Biochemist: The target is an Rrf2 family transcriptional regulator from the FCB group: MPSPVSIPESVSLAVHALVRMAAERDSVLKLGDLMVRPGSMDHLSKVMQKLVAAGMVSSRRGRSGGFLLAVDPSDIRLMDVWIALEGTFQSAVCPFAGRGCSMRECVFGTVASDAAHLIGDYFSRTTVADLAGLFMGKGN

The starting binder is this nanobody, numbered sequentially rather than by an antibody scheme: EVQLVESGGGQVETGGSLRLSCQASGSTSSILYTAWFRQRPGKEREFVATIFREDDFTTYGSSVKGRFTISRDNAKSTVYLQMNSLKPEDTAVYYCYAFLTGGRSWGQGTQVTVSS

How does it sit?

Structural biologist: All the structures and outcomes here are computed predictions, untested by experiment. The binder's Leu32, Tyr33, Phe52 and Phe99 gather around target Ile83, while its Tyr33, Tyr97 and Arg104 make polar contacts with target Asp80. Binder Phe57 lies against target Phe89 and His117, and the framework reaches target Arg77, Asp121, Ser124 and Arg125.

Biochemist: Does binding rise after the binder mutations Leu32Pro, Phe52Met and Phe57His?

Structural biologist: No, it is predicted to fall. In CDR1, Pro32 still touches target Ile83. In CDR2, Met52 keeps target Met79 but loses Ile83 and Phe89, while His57 keeps target His117 and trades its other packing for a hydrogen bond to Asp121. The pose shifts. Lost hydrophobic contact may be responsible, but no mutation can be singled out.

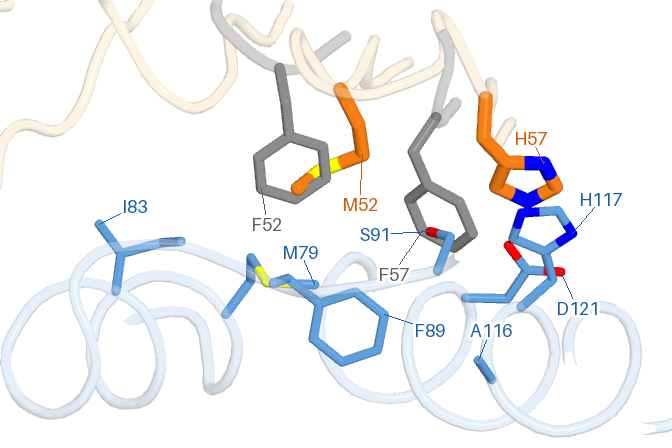
Phe57His and Phe52Met, with old side chains gray, new ones orange and target residues, including Met79, Phe89 and His117, blue. In every panel, a dashed line is a polar contact in that particular model; only those that persist from model to model count as bonds in the text.

Biochemist: Is the starting binder improved by Asp55Asn?

Structural biologist: It appears so in the model, and this becomes the best design so far. Asp55 in CDR2 only grazes target Phe89 and Ser91, whereas Asn55 hydrogen-bonds to that phenylalanine's backbone. An amide can donate a hydrogen bond where a carboxylate cannot, which probably explains the gain.

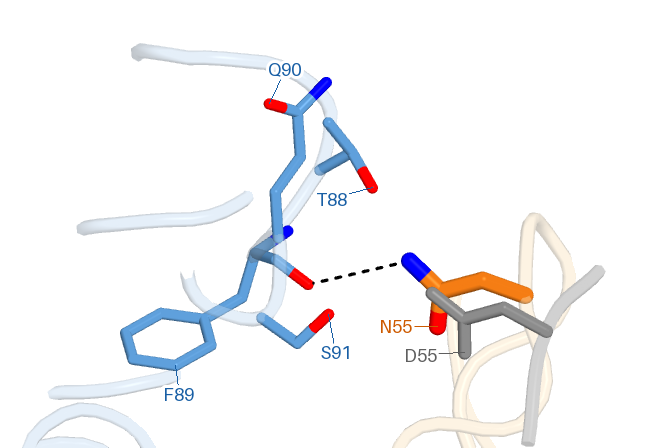
Asp55Asn beside target Thr88, Phe89, Gln90 and Ser91.

Biochemist: How would you tag Phe57Trp on top of that: better, worse or tie?

Structural biologist: A predicted tie, so Phe57 stays. The larger ring still rests on target Phe89, Ala116 and His117 but leaves Ser91, and binder Thr59 loses its contacts with target Gly120, Asp121 and Ser124.

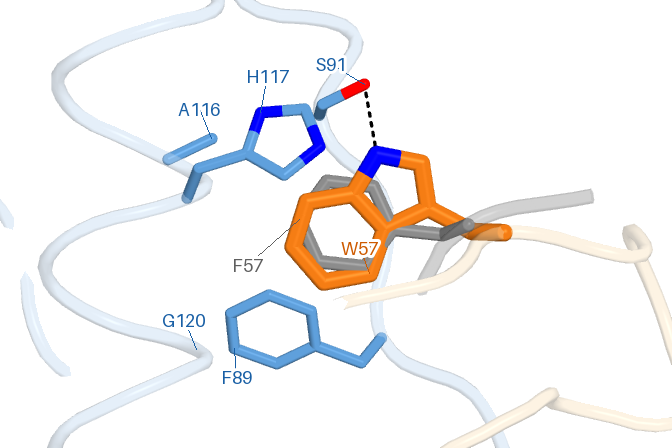
Phe57Trp among target Phe89, Ser91, Ala116 and His117.

Biochemist: True or false: Tyr33Trp with Thr101Leu would favor binding.

Structural biologist: False; predicted binding is far worse, with no reliable pose. Tyr33 in CDR1 lies against target Met79 and Ile83 and hydrogen-bonds to Asp80, while Thr101 in CDR3 only brushes target Ala53 and Ala54. Tryptophan lacks the hydroxyl and may crowd the site, though the leucine could also contribute.

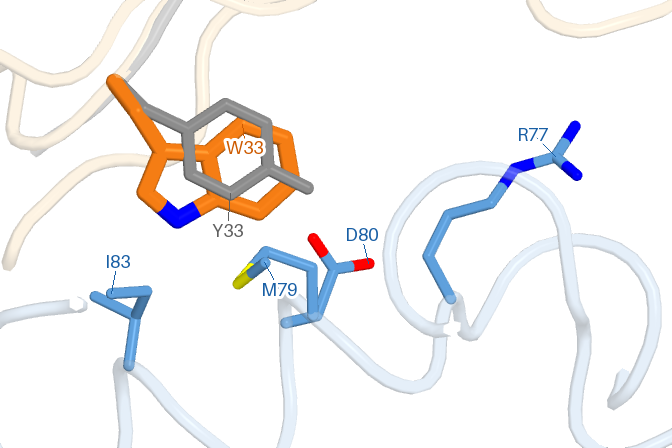
Tyr33Trp laid onto the earlier design's pose, near target Met79, Asp80 and Ile83.

Biochemist: Does binding rise with Glu54Ala, Asn55Asp and Phe99Leu?

Structural biologist: No, it is expected to fall sharply, and the binder cannot be placed with confidence. Glu54 hardly reaches target Thr88, but Asn55 supplies the bond to the target backbone, and Phe99 in CDR3 covers target Met56, Asp80, Ile83 and Ala84. Losing the amide and the ring together is plausibly costly.

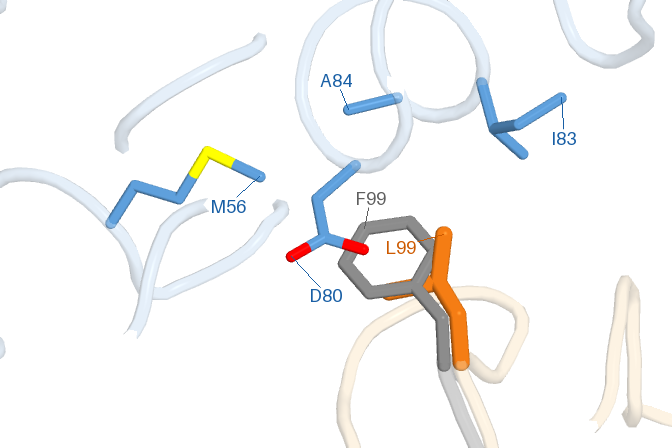
Phe99Leu with target Met56, Asp80, Ile83 and Ala84.

Biochemist: Is the binder improved by Phe52Val and Glu54Asp?

Structural biologist: It appears so in the prediction, and both are carried forward. Binder Val52 keeps target Ile83 but gives up Met79 and Phe89. Asp54 packs against and hydrogen-bonds to target Thr88, which the glutamate only skims. Elsewhere, binder Thr50 replaces Thr59 in bonding to target Ser124, and binder Tyr60 and Lys65 release target Asp121. The smaller valine may let CDR2 settle differently.

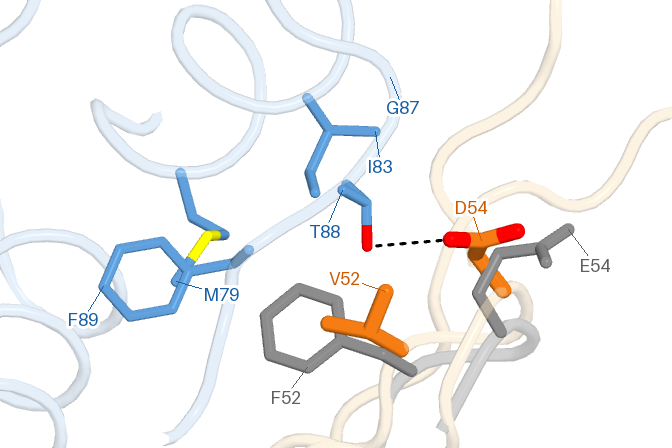
Phe52Val and Glu54Asp near target Met79, Ile83, Thr88 and Phe89.

Biochemist: Better, worse or tie for Phe57Trp in this new background?

Structural biologist: A computed tie, so it is not kept. Trp57 retains target Phe89, Ala116 and His117, adds Gln90 and Gly120, and hydrogen-bonds to Ser91. The contacts don't explain why that brings no gain.

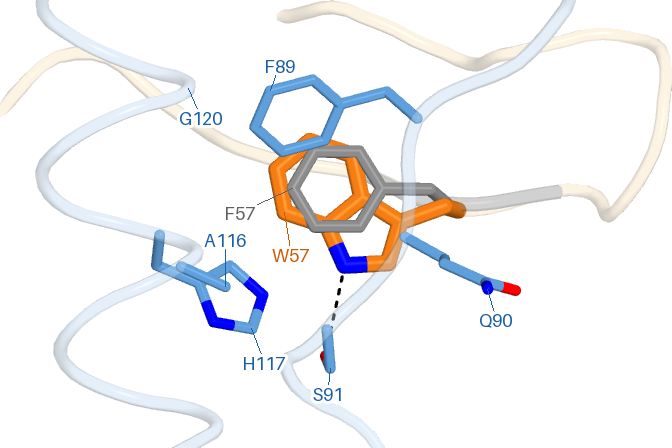
Phe57Trp with target Phe89, Gln90, Ser91, His117 and Gly120.

Biochemist: True or false: Tyr33Leu, Phe99Tyr and Arg104Gly would favor binding over the best design so far.

Structural biologist: False; they are predicted to disfavor it strongly, leaving no trustworthy pose. All three original residues meet target Asp80: Tyr33 by a hydrogen bond, Phe99 by packing and Arg104 by a salt bridge. Leucine and glycine cannot replace those polar side chains, so the carboxylate probably loses important partners.

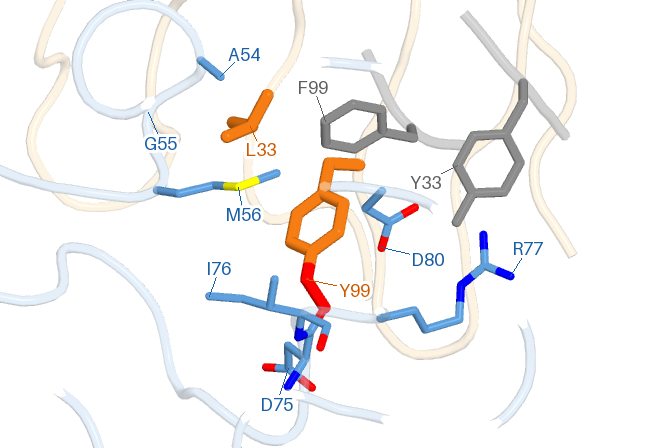
Phe99Tyr and Tyr33Leu near target Met56, Asp75, Arg77 and Asp80.

Biochemist: Does binding rise after Phe57Trp with Gly102Arg?

Structural biologist: No, modelled binding falls steeply, and the binder docks differently. Trp57 leaves the target's Phe89 patch for Gln49, Lys50 and Ala53. Gly102 in CDR3 lightly touches target Ala53 to Gly55, whereas Arg102 just reaches target Asp75. The added bulk may be hard to accommodate here.

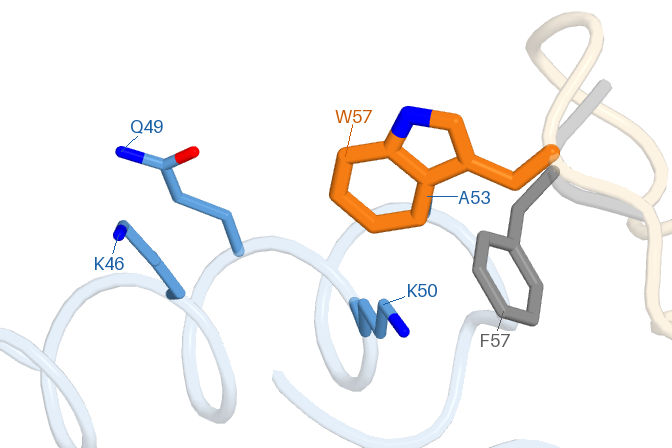
Phe57Trp near target Gln49, Lys50 and Ala53, with the old binder laid onto the new pose.

Biochemist: Is the binder improved by the reversion Asp54Glu?

Structural biologist: It appears not; predicted binding is about the same, and Asp54 stays. Either acid packs against target Thr88 and hydrogen-bonds to it. That suggests Phe52Val accounts for most of the earlier pair's gain.

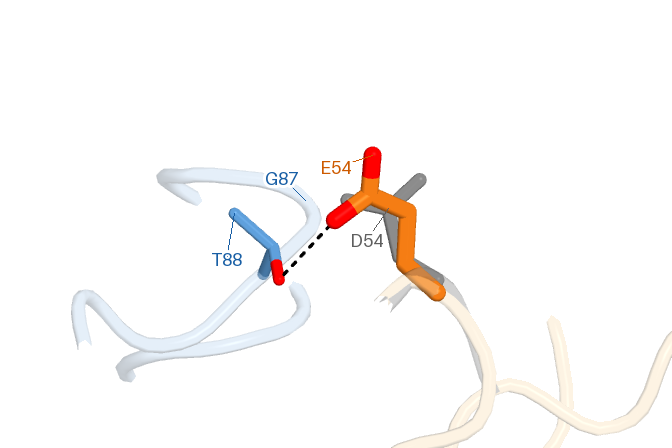
Asp54Glu beside target Gly87 and Thr88.

Biochemist: How would you tag Gly102Arg alone?

Structural biologist: Worse, by a large predicted margin. Glycine's light contact with target Ala53 to Gly55 gives way to a salt bridge with target Asp75, but in another pose. The new ion pair apparently cannot make up for leaving the original arrangement.

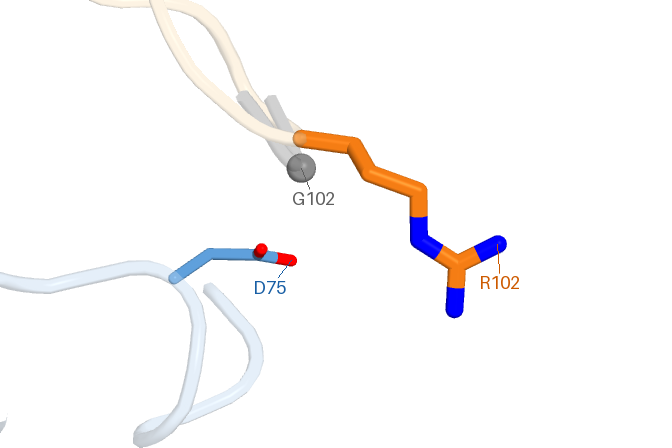
Gly102Arg and target Asp75, with the old binder laid onto the new pose.

Biochemist: True or false: Arg53Ser, Phe57Trp and Gly102Arg together would favor binding.

Structural biologist: True, by prediction, and this becomes the best design so far. Trp57 adds packing with target Gln90 and Gly120 and a hydrogen bond to Ser91. Arg102 now hydrogen-bonds to the target backbone at Val52 and Ala53 and rests on Gly55, while binder Gly103 pairs backbone to backbone with target Ala54. Only Arg53Ser separates this design from the much poorer double mutant, so it makes the difference in this background. Neither residue at binder position 53 touches the target steadily, so the contacts don't say why.

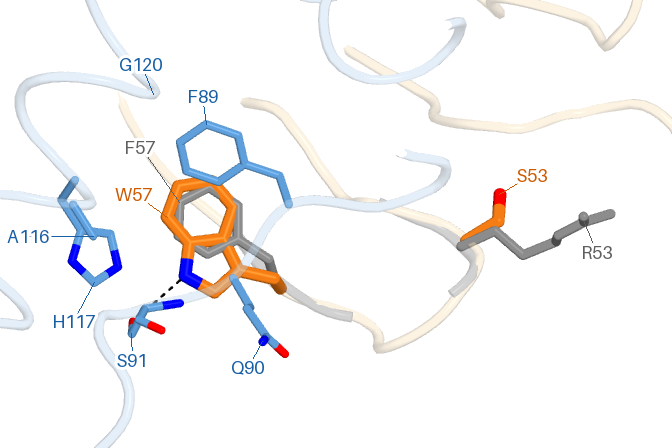
Phe57Trp and Arg53Ser, shown with target Phe89, Gln90, Ser91 and His117.

Biochemist: Does binding then rise with Trp57Phe?

Structural biologist: No, it is predicted to fall, so Trp57 stays. Phenylalanine keeps most of the packing but loses target Gly120 and the hydrogen bond to Ser91. Binder Val52 also slips off target Ile83. The indole's size and NH probably help, though only in this context, given the earlier ties.

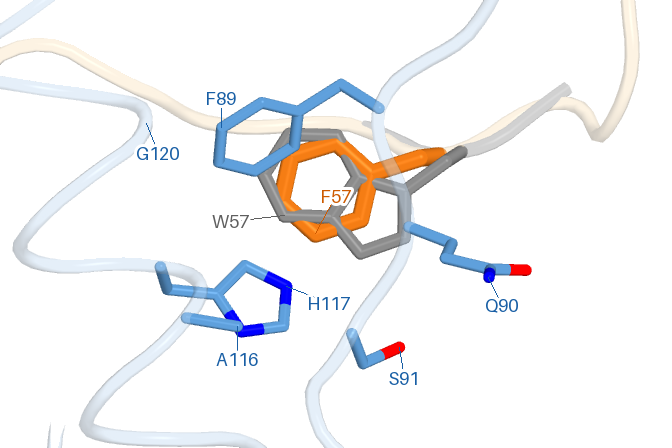
Trp57Phe among target Phe89, Ser91, His117 and Gly120.

Biochemist: Is the binder improved by Thr50Gln and Asn55Gln?

Structural biologist: It appears not; computed binding worsens greatly. Gln50 preserves threonine's hydrogen bond to target Ser124. Asn55 by now bonds to both target Thr88 and the Phe89 backbone, and Gln55 scarcely touches either. The longer amide may overshoot this loop, although Gln50 could share the blame.

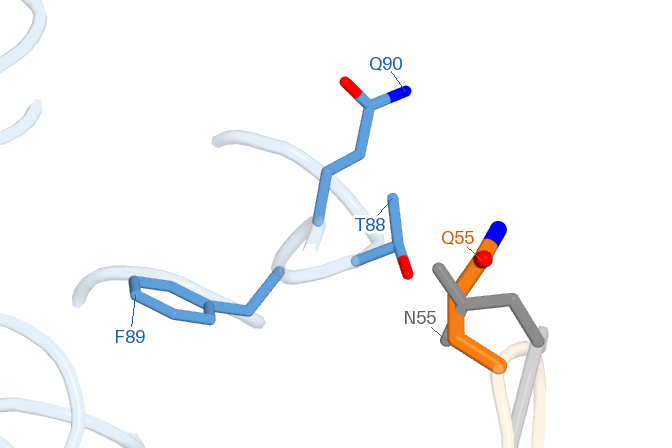
Asn55Gln beside target Thr88, Phe89 and Gln90.

Biochemist: Better, worse or tie for Tyr33Leu with Thr59Tyr?

Structural biologist: Far worse in the prediction, with no dependable pose. Leucine cannot make Tyr33's hydrogen bond to target Asp80. Binder Thr59 bonds to the backbone of target His117 and lies against Gly120, where a tyrosine may not fit. Either mutation could be responsible.

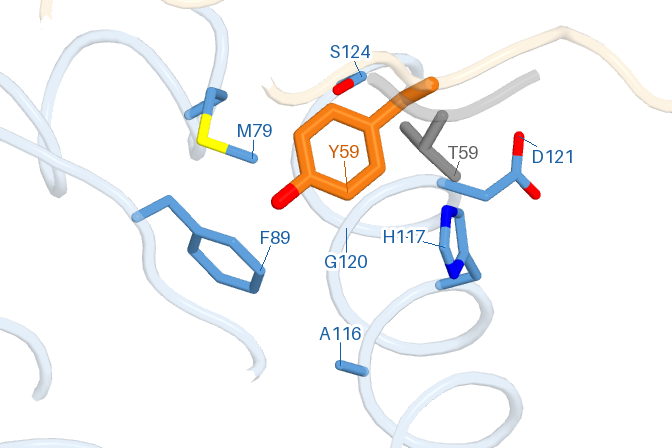
Thr59Tyr near target His117, Gly120, Asp121 and Ser124.

Biochemist: Which design is best overall?

Structural biologist: The one carrying Phe52Val, Arg53Ser, Glu54Asp, Asp55Asn, Phe57Trp and Gly102Arg. It is predicted to bind far better than the start, with a confidently modelled interface: EVQLVESGGGQVETGGSLRLSCQASGSTSSILYTAWFRQRPGKEREFVATIVSDNDWTTYGSSVKGRFTISRDNAKSTVYLQMNSLKPEDTAVYYCYAFLTRGRSWGQGTQVTVSS

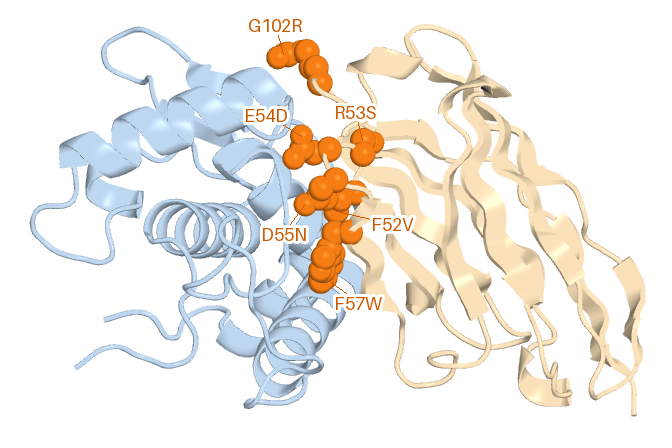
The whole final complex, with the target pale blue, the binder pale orange and side chains that differ from the start as orange spheres.

Biochemist: So what does this target want from a binder?

Structural biologist: The predictions favor aromatic binder residues, Tyr33 and Phe99, over the hydrophobic patch around target Ile83, with the binder's Tyr33, Tyr97 and Arg104 as polar partners for target Asp80. In CDR2, they favor a compact valine at 52, either acid at 54 and asparagine's short amide at 55, facing target Thr88 and Phe89. Binder Trp57 offers a broad ring with a hydrogen-bond donor, and Arg102 reaches the target backbone, but that pair is favored only alongside binder Ser53.

They argue against introducing Arg102 while the binder keeps Arg53. They also disfavor designs that replace Tyr33 or Phe99, or that lengthen positions 50 and 55 together, although those warnings rest on combined mutations.